# A minibinder for the helix and strand edge of UPF0102 protein A3H66_02195

The target is UPF0102 protein A3H66_02195, from the Patescibacteria group. Its site combines a helix with the edge of a β-strand, where aromatic and aliphatic side chains lie among many lysines.

Target sequence: MSHNQAIGEFGEKLAKNYLIKQGYKIVDLNIKLSHQELDIVARKNGLTVFIEVKTRISQIYGPAEEAFALAKSNRFKRGIEMFIKNNKISADDIRADLIAVDINRLKKTAKIKHFKDIL

The binder has 63 residues, with two helices and two strands.

Starting sequence: MSAEDRRFFAMLGRIFALIDEVAKLPELSGEEQARLLSRLIEELPDVDVEDDGDSVTYTFKPQ

Modelled complex:
């Protein structure tokens, strides 16, 4: 397993652990729907929450704004639409979130930040 | 990659290994596993944890 592969897996596992501590129930992980992917599907308080996980290695800079732009991609939106159609979930009962995992080699940190309702 | 970088990624690997070991405890629910993992990480002497609700920061101390 390469270091980059291990870092990505580490970020996704940290995000999962964070969500469980925050009271989310994990429904599905790493779902492939045709040409689309969904990283985490979870439930909390009657909502089905779709979470994109973005793991980055920042040596000097690691702005959260780039993670927001990526999470708003058409691929993420299309994956959500396919999932809710396939599982007969009302569009009124969903939320889309981003978890940014920033691994900073200079500061020797790994930071998990949860951005709710990004769509 | 520098020697400090290798040490940093080795320290990340320790947390990865803890995640895997805790996941092998089938008698624990996912929530119980998450709580155990958090306690184990907080007990590591070379890791500081800051949790403010919407973010968690792991800081890896030098030797």
């Amino acid at each position: 397993m390469s270091h980059n592969q291990a870092i990505g897996e580490f970020g996704e596992k940290l995000a999962k652990n964070y969500l469980i501590k925050q009271g989310y129930k994990i429904v599905d992980l790493n779902i492939k729907l045709s040409h689309q992917e969904l990283d985490i599907v979870a439930r909390k308080n009657g909502l089905t929450v779709f979470i994109e996980v973005k793991t980055r290695i920042s040596q000097i800079y690691g702005p959260a704004e780039e993670a927001f732009a990526l999470a708003k991609s058409n691929r993420f939106k299309r994956g959500i639409e396919m999932f809710i159609k396939n599982n007969k979930i009302s569009a009124d009962d969903i939320r889309a979130d981003l978890i940014a995992v920033d691994i900073n080699r200079l500061k020797k940190t790994a930071k998990i930040k949860h951005f709710k309702d990004i769509l | 990659m520098s020697a400090e970088d290798r040490r940093f990624f080795a320290m990340l690997g320790r947390i990865f290994a803890l995640i895997d070991e805790v996941a092998k405890l089938p008698e624990l629910s996912g929530e119980e596993q998450a709580r155990l993992l958090s306690r184990l990480i907080e007990e590591l002497p070379d890791v500081d944890v800051e949790d403010d609700g919407d973010s968690v920061t792991y800081t890896f101390k030098p030797q």

All structures and outcomes here are computed, so statements about binding are predictions from a modelled interface, not measurements. Each design is compared with its parent, the best design up to that point.

## Strand 2 and the start of helix 1

What does F60M do at the end of the binder's strand 2? It is predicted to boost binding greatly, and this design becomes the parent. Like the phenylalanine, Met60 makes a backbone hydrogen bond with target Lys108 and rests against it, while binder Phe9 loses contact with target Ile7. A flexible chain may fit here more easily than a ring, but the contacts do not explain so large a gain.

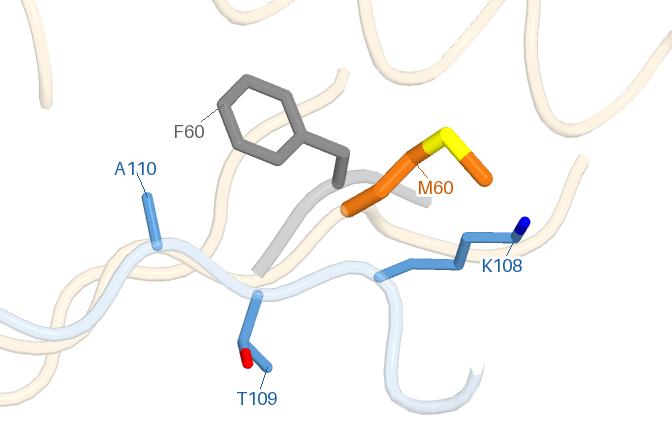
F60M beside target Lys108, Thr109 and Ala110, with the old side chain gray, the new one orange and target residues blue. Here and below, any dashes link polar atoms that lie close in one sampled model; a bond that most other predictions lack is treated as absent in the text.

How does D5Y fare, early in helix 1? It ranks far worse than the parent. Binder Asp5 forms salt bridges with target Arg105 and Lys108, whereas tyrosine only leans against Arg105. A neutral ring is probably a poor substitute for a carboxylate beside these positive charges.

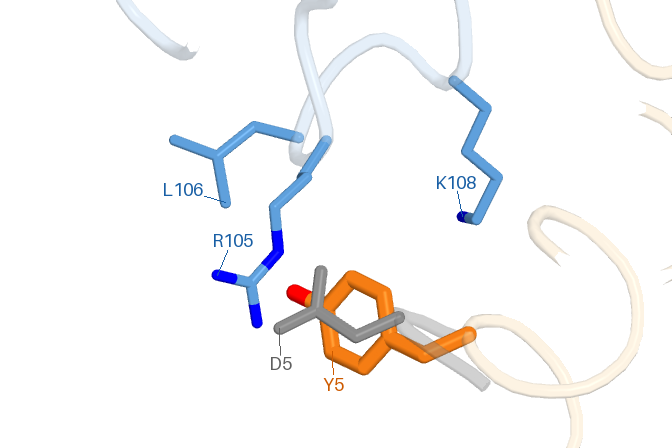
D5Y with target Arg105, Leu106 and Lys108.

What follows from T59W in strand 2? Predicted binding is weaker. Threonine and tryptophan both contact target Thr109, so the larger side chain finds no new partner. The contacts leave the decline unexplained, though threonine's preference for β-strands may matter.

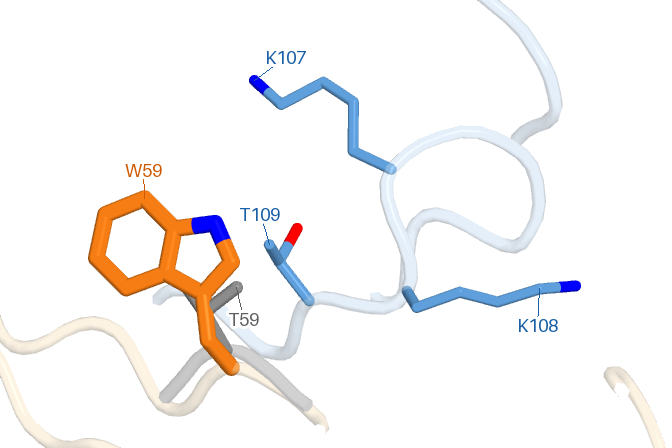
T59W with target Lys107, Lys108 and Thr109.

How does the design respond to F8L in helix 1? The modelled interface deteriorates sharply. Binder Phe8 lies against target Ile103, Lys108 and Thr109, while leucine reaches Arg105 and Lys108. Binder Glu4 gains a contact with target Lys108, but binder Asp5 loses its salt bridge there, and binder Phe9 leaves target Arg105. The ring appears both to reach nonpolar surface and to hold its neighbors in place.

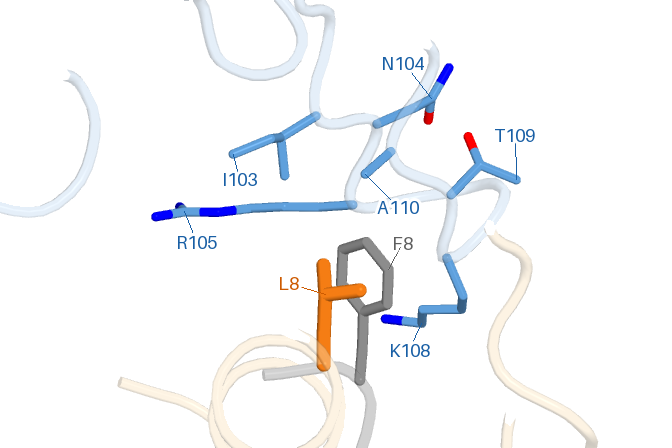
F8L among target Ile103, Arg105, Lys108 and Thr109.

## Along the target helix and strand edge

Where does V56W, in strand 2, rank? It scores far below the parent. Binder Val56 touches target Tyr18 and pairs its backbone with target Ile112. Tryptophan keeps both interactions and adds packing against target Lys21 and Ile112.

Its neighbors rearrange: binder Tyr58 trades target Ile112 for Leu14, binder Ser55 leaves target Lys113, and binder Asp54 gains a salt bridge with target Lys116. The bulky ring probably crowds a space suited to valine, so added contacts need not mean a better fit.

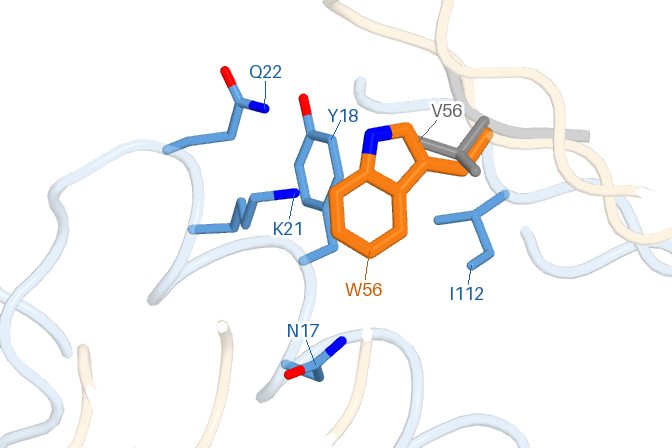
V56W among target Tyr18, Lys21 and Ile112.

What is the effect of A34W in helix 2? It is predicted to diminish binding. Binder Ala34 sits against target Ile20 and Lys21, and tryptophan retains only Lys21. A methyl group may let the helices approach more closely than an indole ring does.

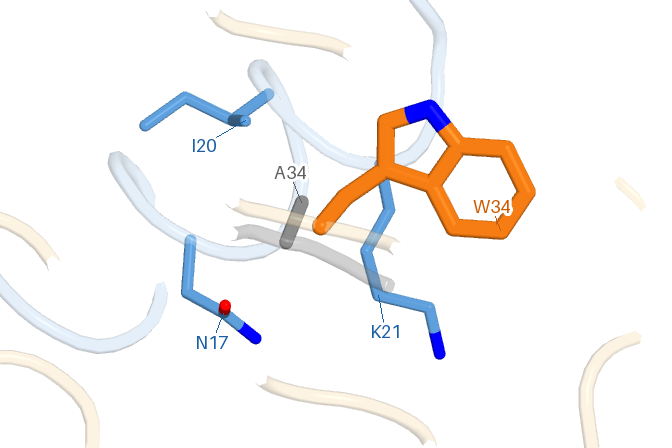
A34W facing target Asn17, Ile20 and Lys21.

## Charged positions around the site

What happens with D5E, which lengthens the acid in helix 1? The design ranks worse. Glutamate keeps the salt bridge with target Arg105 but loses the one with Lys108, while binder Tyr58 gains contact with target Leu14. Charge alone seems insufficient, since the shorter aspartate places its carboxylate within reach of both partners.

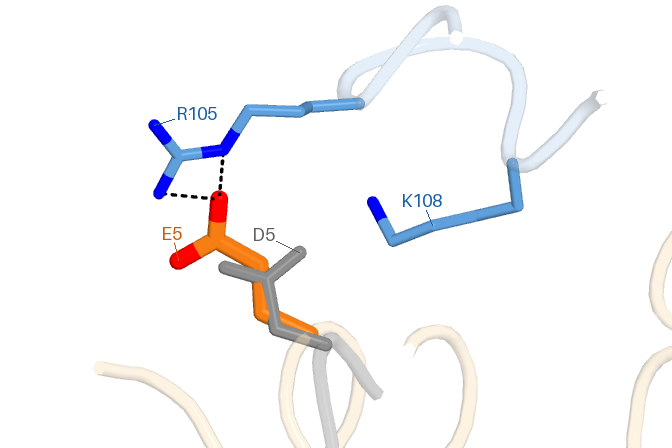
D5E with target Arg105 and Lys108.

Does E42G in helix 2 change the prediction? Predicted binding is about the same, and the parent stays. Neither glutamate nor glycine has a lasting contact with the target, which probably explains the tolerance even though glycine generally destabilizes helices.

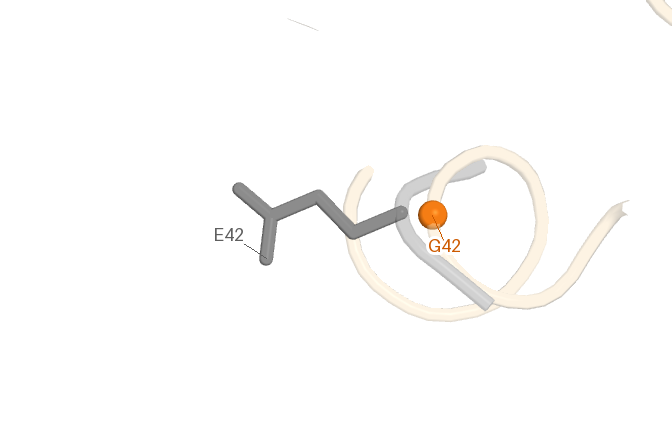
E42G, with no target residue near enough to draw.

What comes of D54R, a charge reversal in the loop between the binder's strands? It ranks about level with the parent and is not kept. The backbone hydrogen bond with target His114 persists. Arg54 takes over from binder Gly53 in making a backbone hydrogen bond to target Tyr18, and binder Tyr58 picks up target Leu14. This loop seems to work mainly through its backbone.

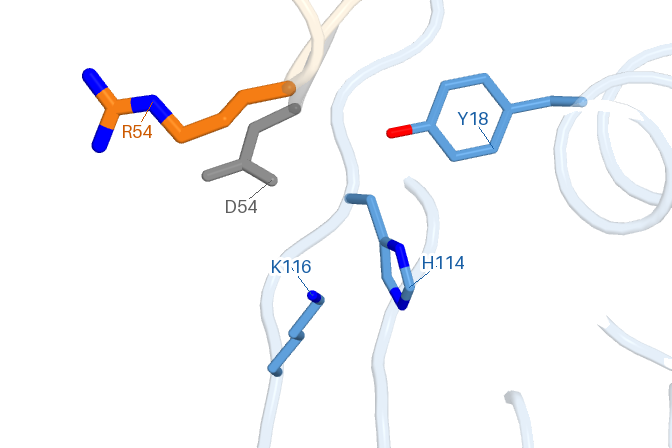
D54R near target Tyr18, His114 and Lys116.

## The binder's helical face

How does F16V fare in helix 1? The modelled interface is essentially unchanged, so the parent stands. Valine meets target Phe10 and Lys13 as phenylalanine does, and binder Phe9 gains contact with target Ile103. A smaller hydrophobic group apparently covers this patch adequately.

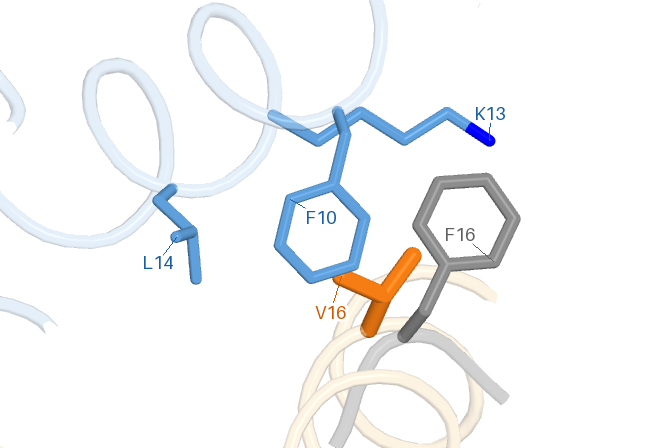
F16V facing target Phe10, Lys13 and Leu14.

What about I15F, one residue earlier? Predicted binding is far weaker. Binder Ile15 only grazes target Leu14, and with phenylalanine the binder cannot be placed reliably on the target. The ring might disturb the binder's own packing, but there are no dependable new contacts to confirm this.

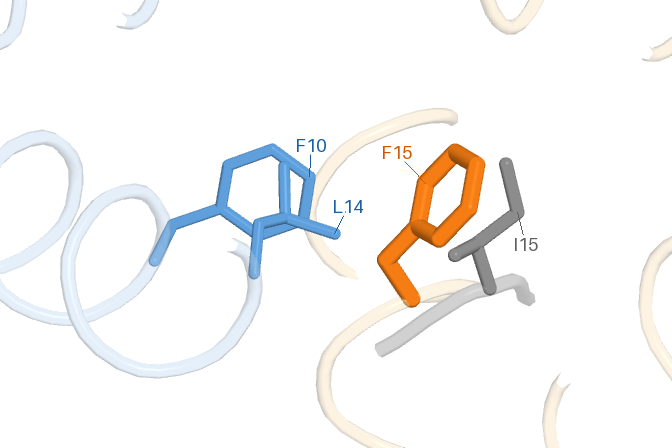
I15F with target Phe10 and Leu14.

Where does D5S, back at the start of helix 1, leave the design? It scores below the parent. Serine merely brushes target Lys108, and the salt bridges with Arg105 and Lys108 disappear. Together with the tyrosine and glutamate designs, this suggests that binder position 5 needs both the charge and the length of aspartate.

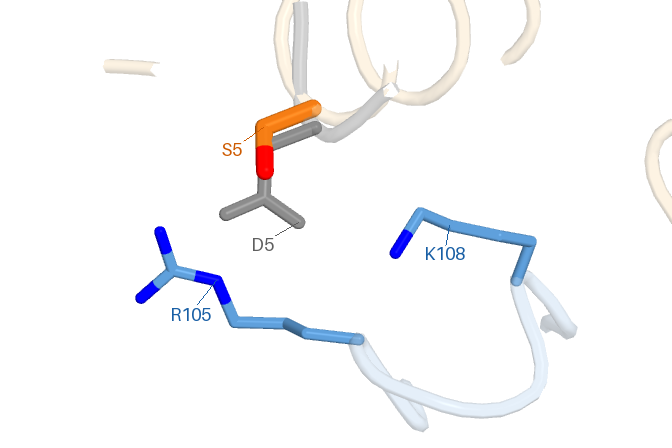
D5S with target Arg105 and Lys108.

What does S38D do in helix 2? Predicted binding holds roughly steady, and the mutation is not carried forward. Binder Ser38 hydrogen-bonds to target Lys21, while aspartate lies against that lysine and forms a salt bridge. The added attraction may be offset by the cost of drawing charged groups out of water.

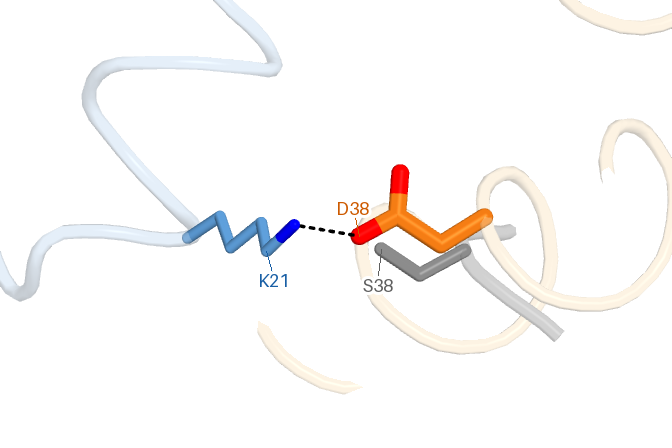
S38D beside target Lys21.

How does I19T in helix 1 compare? It ranks better and becomes the parent, with F60M retained. Binder Ile19 only skims target Lys13 and Leu14, whereas threonine sits against target Asn17 and hydrogen-bonds to it. A small hydroxyl-bearing side chain plausibly suits that polar amide.

Other contacts shift too, and may contribute. Binder Phe9 gains target Phe10 and Ile103, and binder Leu12 gains target Ala110. Binder Asp20 loses its salt bridge with target Lys13, while binder Ser55 and Thr57 lose contact with target Lys113 and Thr109, respectively.

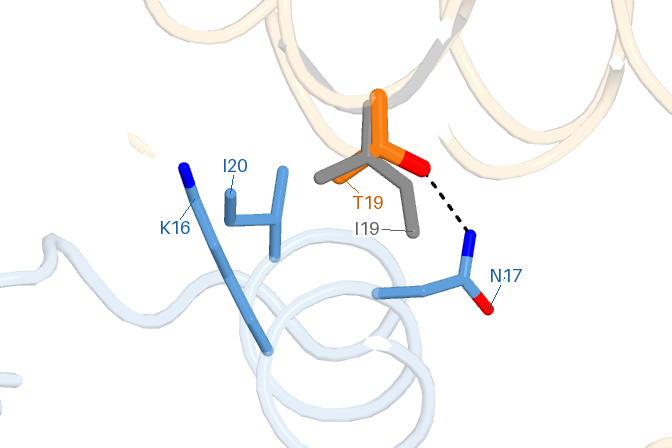
I19T near target Lys16, Asn17 and Ile20, with the old binder overlaid on the new pose.

## The binder's strands and loops

What is the effect of M60Q in strand 2? The design scores about the same as its parent, so methionine stays. Glutamine preserves the backbone hydrogen bond with target Lys108 but gives up the packing against it. That packing seems dispensable, and the gain from F60M may owe more to removing phenylalanine than to adding methionine.

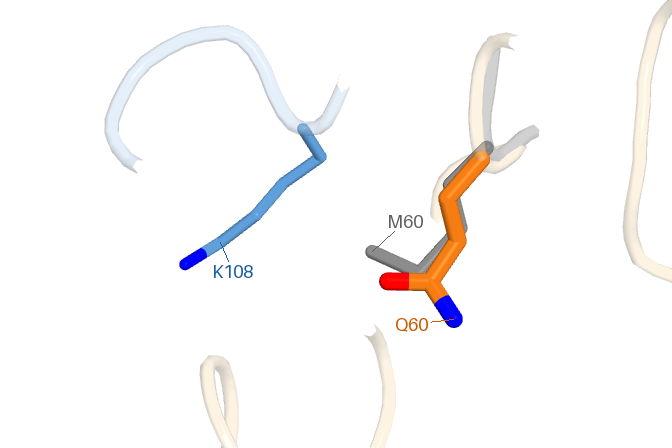
M60Q beside target Lys108.

How does the design take D51H in strand 1? Its rank hardly moves, and the parent is kept. Binder Asp51 has a salt bridge with target Lys21 and a hydrogen bond to Gln22, while histidine makes only glancing contact with Lys21.

Elsewhere, binder Thr19 reaches target Lys16, and binder Asp54 settles against target His114 and replaces binder Gly53 in bonding to target Tyr18. Target Ile112 loses a hydrogen bond from binder Ser55 and packing from binder Val56. These gains and losses may roughly cancel.

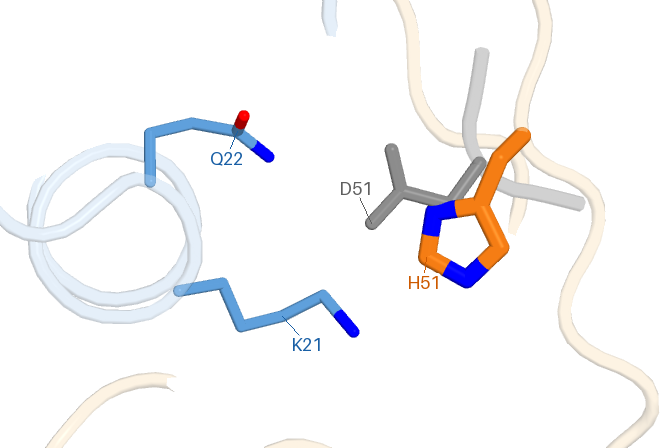
D51H with target Lys21 and Gln22.

What follows from D54E in the loop between the strands? Predicted binding is little changed, and aspartate remains. Glutamate keeps the backbone bond with target His114 but loses the salt bridge with target Lys116. Binder Ser55 exchanges its hydrogen bond to target Ile112 for contact with Lys113, and binder Thr19 meets target Lys16. As with arginine, the backbone bond seems to matter more than the side chain.

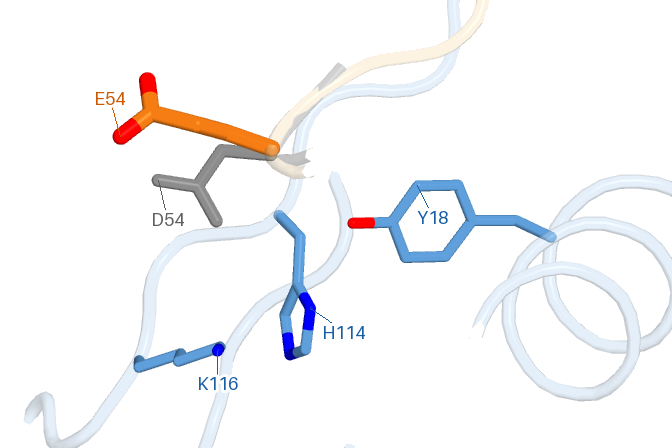
D54E near target Tyr18, His114 and Lys116.

Does P26K, in the loop between the binder's helices, alter the ranking? It comes out about even with the parent and is not adopted. Proline and lysine both scarcely reach target Lys25, and binder Thr19 gains contact with target Lys16. The position is probably too peripheral for the new charge to count.

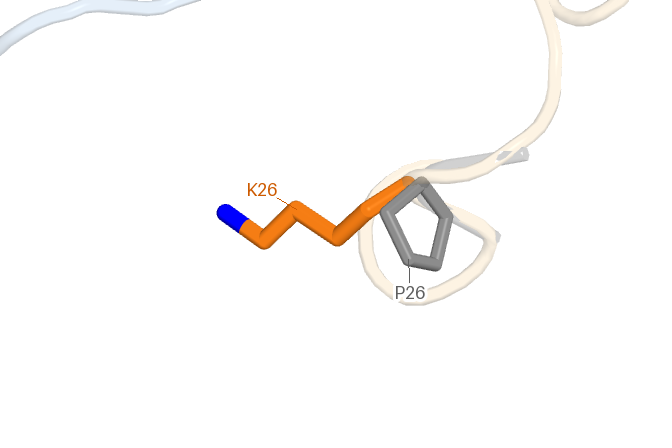
P26K, with no target residue close enough to show.

What happens with S29Q in the same loop? The modelled interface is about as good as before, and the parent stays. Serine's faint contact with target Lys25 gives way to no persistent contact. Binder Leu28 loses its backbone hydrogen bond to that lysine, and binder Gln33 moves from target Lys25 to Ile20. Contacts at this rim appear exchangeable.

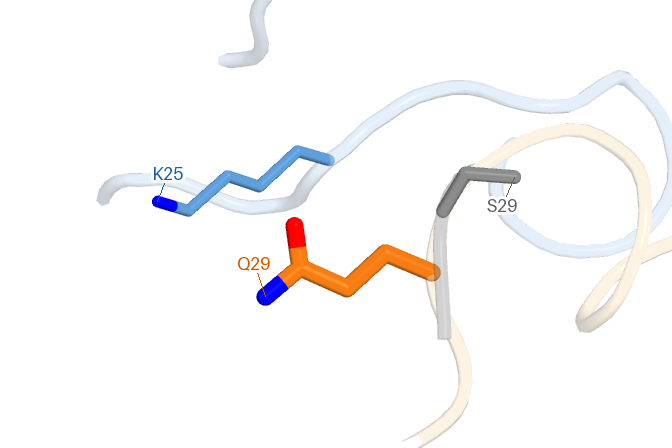
S29Q near target Lys25.

## The whole interface

The best design overall is F60M+I19T, which ranks far better than the start and has a confidently predicted interface.

Final sequence: MSAEDRRFFAMLGRIFALTDEVAKLPELSGEEQARLLSRLIEELPDVDVEDDGDSVTYTMKPQ

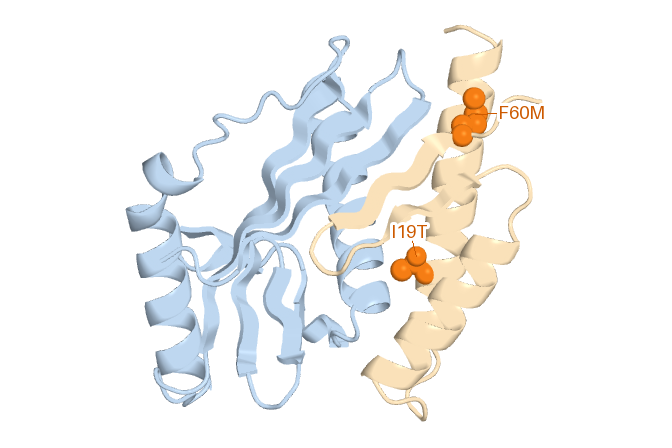
The final complex, with the target pale blue, the binder pale orange and the side chains changed by F60M+I19T as orange spheres.

The predictions favor a binder that pairs with the target's strand edge, here through the backbones of binder positions 54, 56, 58 and 60 against target His114, Ile112, Ala110 and Lys108. Along this stretch they prefer valine at 56 and threonine at 59, with a flexible methionine or glutamine at 60.

On binder helix 1, they favor aspartate at 5 for target Arg105 and Lys108, phenylalanine at 8 for the surface around target Ile103, and a small polar threonine at 19 for target Asn17. Hydrophobic binder residues at 9, 12 and 16 cover target Phe10, with valine serving about as well as phenylalanine at 16.

The predictions give little reason to adjust charge at binder positions 26, 38, 42, 51 or 54. They argue against lengthening or neutralizing binder Asp5, shrinking binder Phe8 to leucine, and placing large aromatic rings at binder positions 15, 34, 56, 59 or 60.